The target is a bacterial plasmid stabilization protein: MKYNIELAQEAAADVDELFYADKKLLARILKKIESLADNPREGKALTGNHKGEFSLRVGAYRIVYELNTSGHIIFILTIKHRKHVY

The starting binder is a nanobody: EVQLVESGGGVVQPGGSLRLSCAASGFTFDDYNMYWYRQAAGIERELIASITSLGFTFYVDSVKGRFTISRDNSENTMYLQMNSLRAEDTGLYYCASSEGYAALADDGPDYWGQGTLVTVSS

Structure prediction before any mutation:
């Protein structure tokens, strides 16, 4: 069963910023997010203060997300350059 | 055969509103990214709004806050709600689609409609 993708407000802003700054990178990120709907646990599970979140790499960028397995929802939290994620 | 058929264009006064529709057939609509392009006289087509198969929306600065793109996958139809129209919004509006995200990168969309004319004049 495919998961639905939702963007947190911060992630929506991150995507909008990429649209203006680097459309090619945005295209790669959106393609990766699309694949995540079919494989929700593809990302690396995070620990510590970020327990329950996952991180998925696209080049130098990281997509950080949560899963709601009962609702089949992938909730994208941020999409940022790796130096700004943790 | 893939078809994209725009409708809803017309003549409107500045400050007015129009809603454009794009009826799609010949492909699995849910899997395609959809776009609105605008072409003013003597200018190349410009992408003004897009909505991905996942429902994410993007707008160029000149229409942000005034135009809203949406889709109804059950009706295979995309919409563009245009509010606060200005004279510079006059042009031919094209529906376009792509299976992937290539239109955001460098390859452009796979399919095009014939366009619907919007004229904003006092």

The site is a largely helical surface where the target's nonpolar Leu7, Val15, Phe19, Leu26, Ala27 and Leu30 lie beside its more polar Asp16, Tyr20, Lys24, Lys31 and Glu34. The nanobody meets it with the CDR2 and CDR3 loops and nearby framework. Residues are numbered sequentially along each chain. All structures here are computed, so every effect on binding is a prediction, not a measurement. Each mutant is compared with the reference, the best design so far.

The first mutation is leucine 104 to valine, at a CDR3 position resting on the target's Phe19. It is predicted to weaken binding, and no reliable bound arrangement emerges. The shorter valine may not reach the ring.

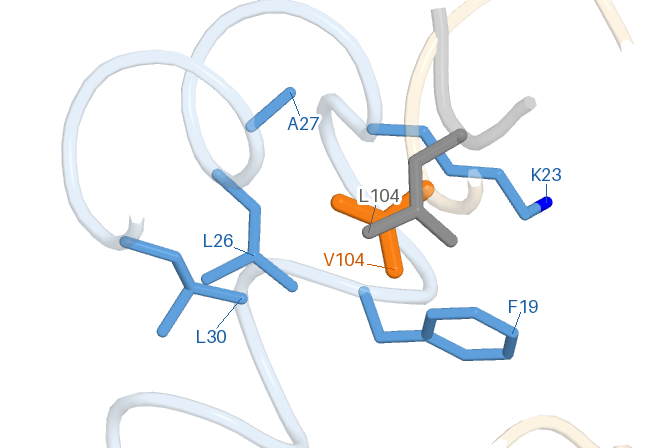
Leucine 104 (gray) to valine (orange), with target residues including Phe19 and Leu26 in blue. In every panel, a dashed line is a polar contact in that particular model; the text follows the consensus of the predictions, so the two can differ.

Tyrosine 101 to valine replaces a CDR3 ring lying along the target's Ala27, Leu30, Lys31 and Glu34. The result is a predicted loss, with the binder's placement uncertain. Valine probably cannot span these successive helical turns.

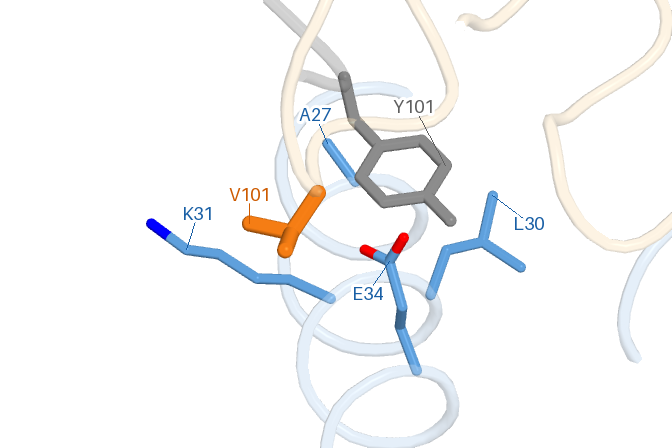
Tyrosine 101 to valine, overlaid on the reference near target Ala27, Leu30, Lys31 and Glu34.

Leucine 104 to proline again alters the contact with target Phe19. It is computed to be unfavorable. The new contacts are unclear, but proline restricts the backbone and may distort the loop.

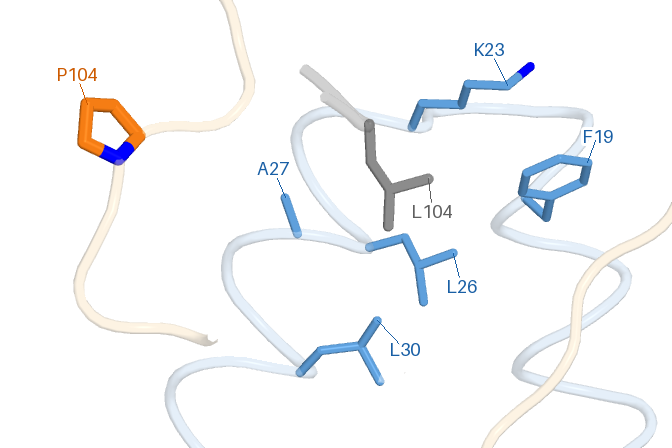
Leucine 104 to proline, overlaid on the reference near target Phe19 and Leu26.

In CDR2, leucine 54 to threonine comes with phenylalanine 56 to glycine. The leucine touches target Glu34, and the phenylalanine target Leu7 and Leu30. The pair is expected to hurt and yields no dependable complex. Lost nonpolar surface is a plausible cause.

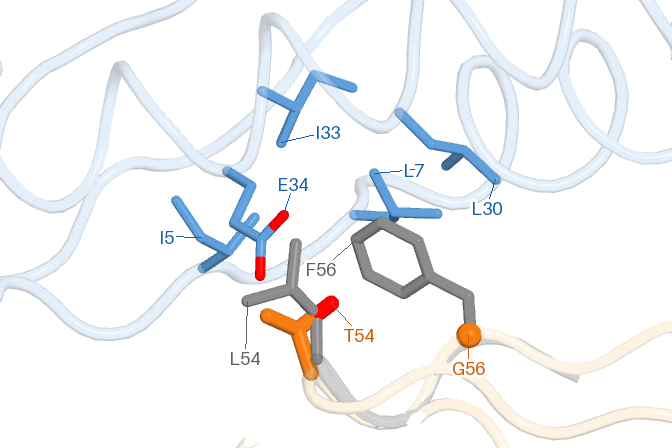
Leucine 54 to threonine and phenylalanine 56 to glycine, overlaid on the reference near target Leu7, Leu30 and Glu34.

Phenylalanine 56 to isoleucine changes only the ring against target Leu7 and Leu30. This mutant is predicted to bind better and becomes the reference. Ile56 keeps those partners and adds the target's Ile5 and Ile33, suggesting that a branched chain fits between strand and helix better than a flat ring. Elsewhere, binder Leu47 and Val60 meet target Phe19, and the backbone of binder Tyr59 hydrogen-bonds to target Asp16.

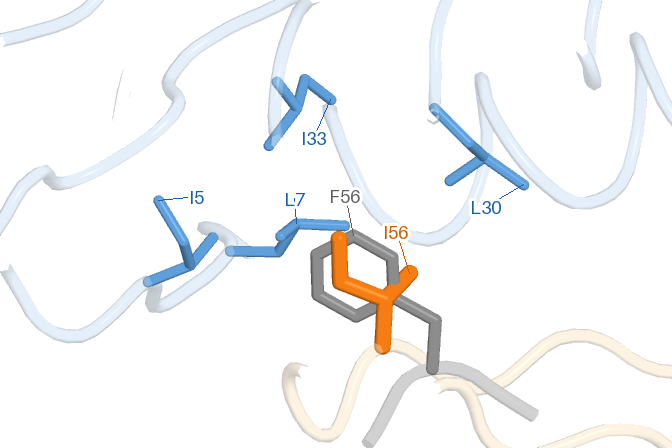
Phenylalanine 56 to isoleucine, with target Ile5, Leu7, Leu30 and Ile33.

The next mutant combines phenylalanine 58 to tyrosine, tyrosine 59 to isoleucine and tyrosine 101 to methionine. Binder Phe58 covers target Val15, Phe19, Leu26 and Leu30, while Tyr59 bonds to target Asp16 and Tyr101 lies along the helix. A large loss is predicted, without a clear binding mode to apportion it among the mutations.

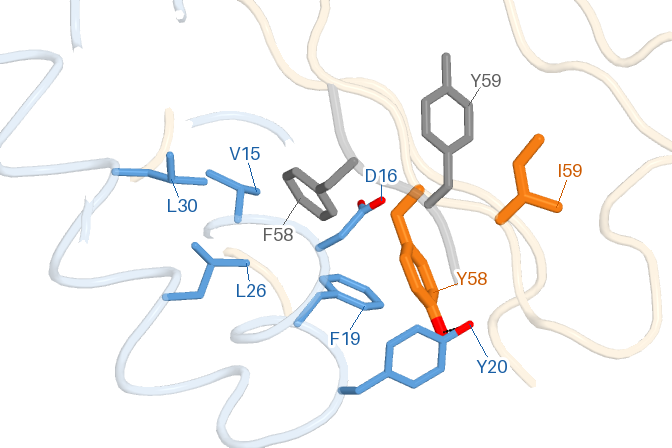
Phenylalanine 58 to tyrosine and tyrosine 59 to isoleucine, with target Val15, Asp16 and Phe19.

Phenylalanine 58 to glutamine puts an amide where the ring meets that same nonpolar cluster. It is computed to be strongly unfavorable. No trustworthy structure results, but burying a polar group without hydrogen-bond partners is likely costly.

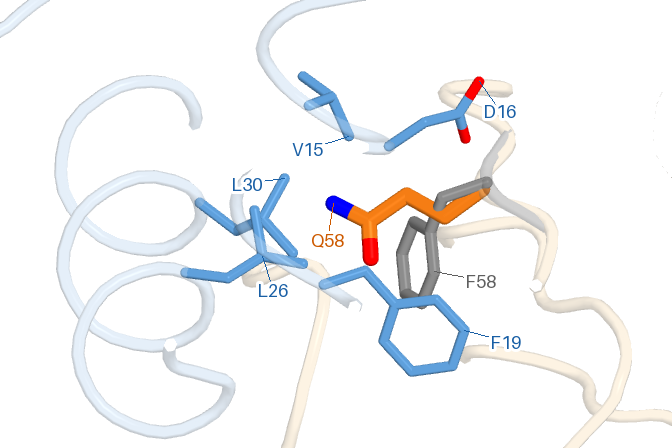
Phenylalanine 58 to glutamine, overlaid on the reference near target Val15, Phe19 and Leu26.

Isoleucine 56 to arginine with phenylalanine 58 to glutamate alters the residues facing target Leu7 and Phe19, respectively. The mutant is predicted to bind far worse and cannot be placed reliably. Both charges would presumably have to shed water against a hydrophobic surface.

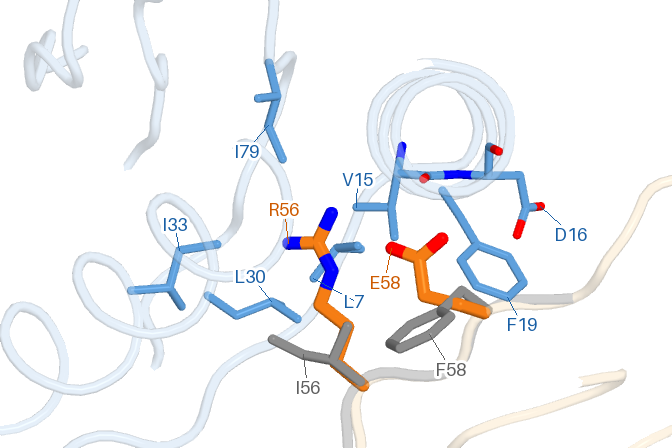
Isoleucine 56 to arginine and phenylalanine 58 to glutamate, overlaid on the reference near target Leu7, Phe19 and Leu30.

Phenylalanine 58 to tyrosine, now alone, adds a hydroxyl to the ring beside target Val15 and Leu26. This is expected to hurt greatly, and the geometry is unresolved. The cluster may lack room or a bonding partner for the hydroxyl, which could also explain the earlier triple mutant.

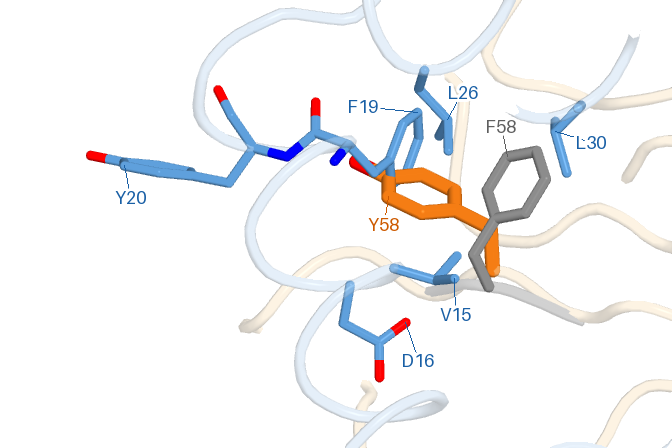
Phenylalanine 58 to tyrosine, overlaid on the reference near target Val15, Phe19 and Leu26.

Serine 53 to glycine accompanies leucine 104 to arginine. In the reference, the serine grazes target Glu34, and the leucine sits among target Phe19, Lys23, Leu26 and Ala27. The predicted loss is large, with no settled interface. Arginine may be repelled by the lysine, or glycine may loosen CDR2.

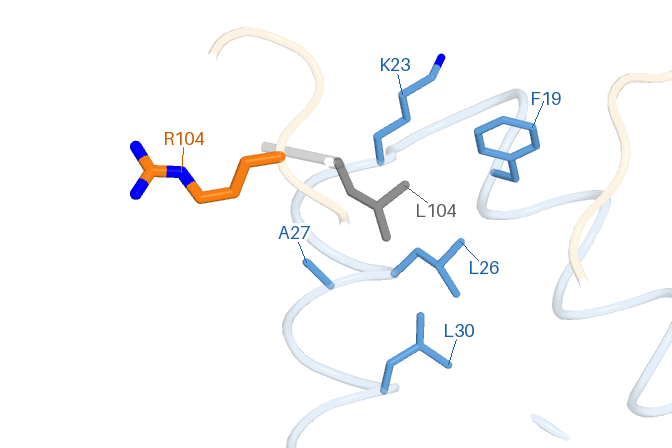
Leucine 104 to arginine, overlaid on the reference near target Phe19 and Lys23.

Threonine 52 to valine, phenylalanine 58 to tyrosine and tyrosine 59 to valine alter contacts with the target's Leu30, Phe19 cluster and Asp16, respectively. Together they are predicted to weaken binding sharply. The new contacts are uncertain, but Tyr58 is the likely cause, given its effect alone.

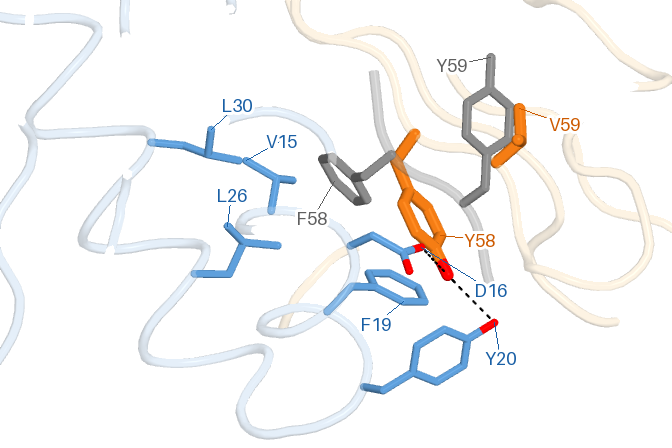
Phenylalanine 58 to tyrosine and tyrosine 59 to valine, with target Asp16, Phe19 and Tyr20.

Another mutant carries isoleucine 56 to tyrosine, tyrosine 101 to phenylalanine and alanine 105 to aspartate. The old residues respectively nestle by target Leu7, lie along the helix and brush target Lys24. It is computed to be highly unfavorable and gives no convincing complex. Crowding at 56, the missing hydroxyl or the new charge could each contribute.

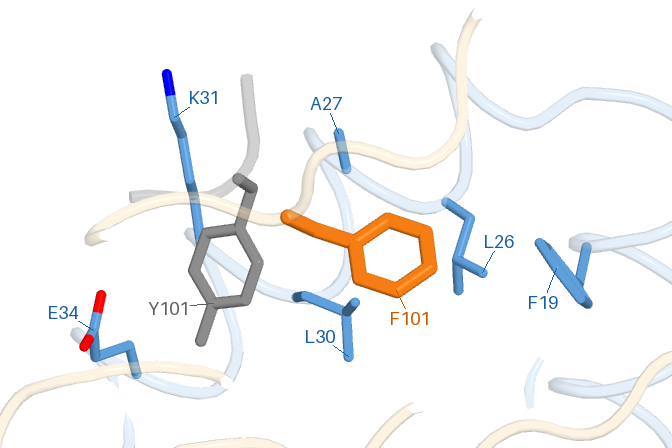
Tyrosine 101 to phenylalanine, overlaid on the reference near target Ala27, Lys31 and Glu34.

Threonine 52 to valine returns with leucine 54 to isoleucine and glutamate 99 to arginine. The threonine touches target Leu30, the leucine meets target Ile33 and Glu34, and the glutamate has no stable target partner. A predicted gain makes this the reference. Ile54 additionally reaches target Ile5, and binder Ile56 picks up target Val15, while Val52 only skims Leu30 and Arg99 makes no lasting contact. Better CDR2 packing is plausible, though no mutation is isolated.

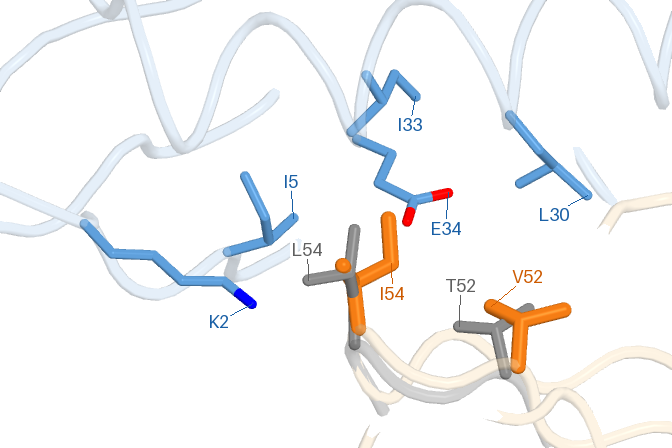
Leucine 54 to isoleucine and threonine 52 to valine, with target Ile5, Leu30 and Ile33.

Isoleucine 54 to glutamine, isoleucine 56 to lysine and tyrosine 101 to asparagine come next. Both isoleucines touch target Ile5 and Ile33, and the tyrosine now hydrogen-bonds to target Glu34. Binding is predicted to be much worse, with no well-defined orientation. These polar replacements probably sacrifice hydrophobic packing.

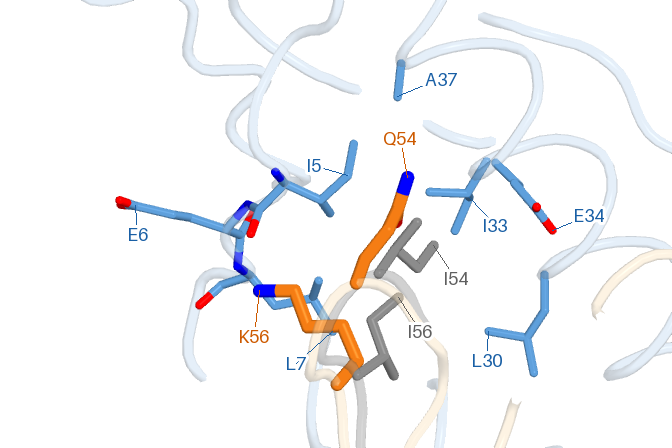
Isoleucine 54 to glutamine and isoleucine 56 to lysine, overlaid on the reference near target Ile5, Leu7 and Ile33.

Isoleucine 56 to threonine and leucine 104 to phenylalanine change the residues beside target Leu7 and Phe19, respectively. They are expected to hurt severely, and the interface is left in doubt. Threonine may be too small and polar, or phenylalanine too bulky.

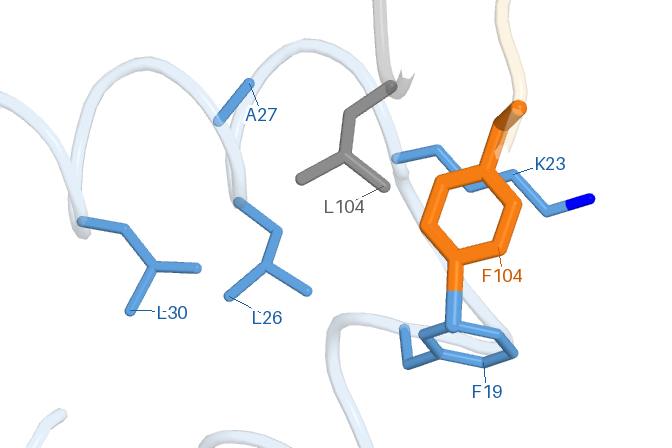
Leucine 104 to phenylalanine, with target Phe19, Lys23 and Leu26.

Isoleucine 54 to valine shortens a side chain touching target Ile5, Ile33 and Glu34, while alanine 103 to phenylalanine enlarges one with no regular target contact. The pair is predicted to weaken binding. Phe103 reaches target Phe19, but Val54 loses target Ile33. Binder Leu47, Ile56 and Tyr59 also let go of target Phe19, Val15 and Asp16, respectively. The added ring apparently does not compensate.

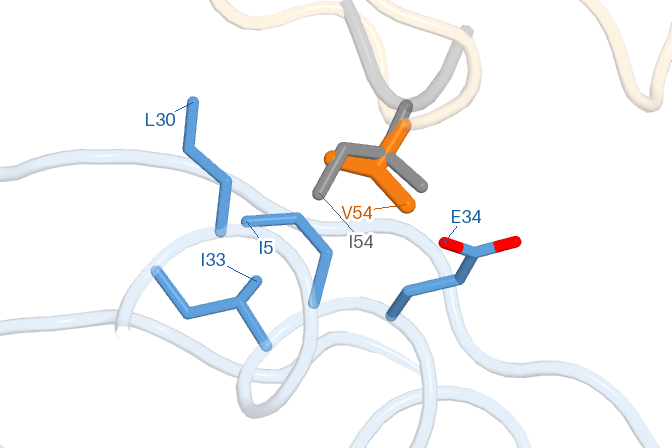
Isoleucine 54 to valine, with target Ile5, Ile33 and Glu34.

Aspartate 30 to serine, at a CDR1 position without persistent target contact, joins phenylalanine 58 to isoleucine, over target Val15, Phe19, Leu26 and Leu30. The combination is computed to be favorable and becomes the reference. Ile58 retains only Val15 and Phe19, and the same Leu47, Ile56 and Tyr59 contacts lapse as in the preceding mutant. However, binder Tyr101 and Ala105 settle against target Glu34 and Lys24, and binder Asp106 forms a salt bridge with target Lys23. A smaller, still nonpolar residue at 58 may let CDR3 seat better, although Ser30 could contribute.

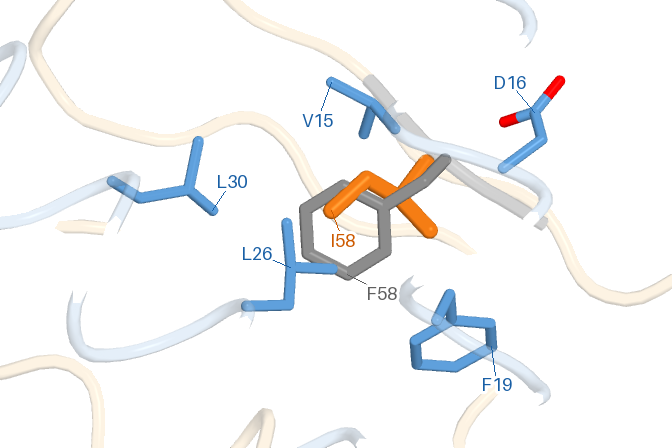
Phenylalanine 58 to isoleucine, with target Val15, Phe19, Leu26 and Leu30.

Tyrosine 101 to glycine removes the side chain that covers target Ala27, Leu30 and Lys31 and hydrogen-bonds to target Glu34. A large predicted loss follows. Gly101 scarcely reaches Glu34, and the Asp106 salt bridge disappears. Binder Leu47 and Leu104 gain contact with target Phe19 and Leu26, seemingly too little to replace the ring.

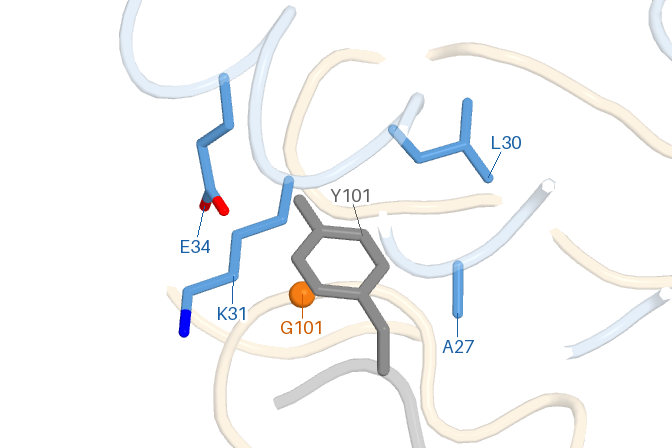
Tyrosine 101 to glycine, with target Ala27, Leu30, Lys31 and Glu34.

The best design carries Ser30, Val52, Ile54, Ile56, Ile58 and Arg99, and is predicted to bind far better than the start, with a confidently modeled interface: EVQLVESGGGVVQPGGSLRLSCAASGFTFSDYNMYWYRQAAGIERELIASIVSIGITIYVDSVKGRFTISRDNSENTMYLQMNSLRAEDTGLYYCASSRGYAALADDGPDYWGQGTLVTVSS

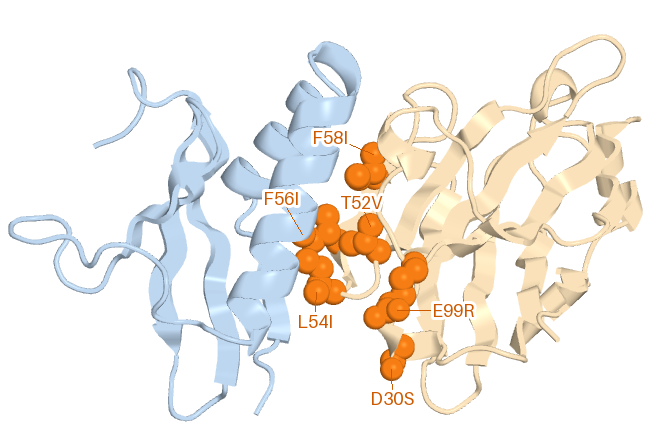
The final complex, with the target pale blue, the binder pale orange and side chains that differ from the start as orange spheres.

Against this target, the predictions favor branched, nonpolar side chains in CDR2: Ile54 on target Ile5 and Ile33, Ile56 on target Leu7, Leu30 and Ile33, and Ile58 on target Val15 and Phe19. In CDR3 they favor tyrosine at 101, spanning the helix and bonding to target Glu34. Leucine remains preferred at 104, although the final contacts do not explain why. Around this core, binder Val60 touches target Phe19, Asp61 hydrogen-bonds to target Tyr20, and Lys64 and Asp106 form salt bridges with target Asp16 and Lys23.

The predictions argue against polar groups at 58, even a tyrosine hydroxyl, against small residues at 101, and against valine or proline at 104. Polar or charged residues at 54 and 56 also look unfavorable, though that evidence comes only from combined mutations.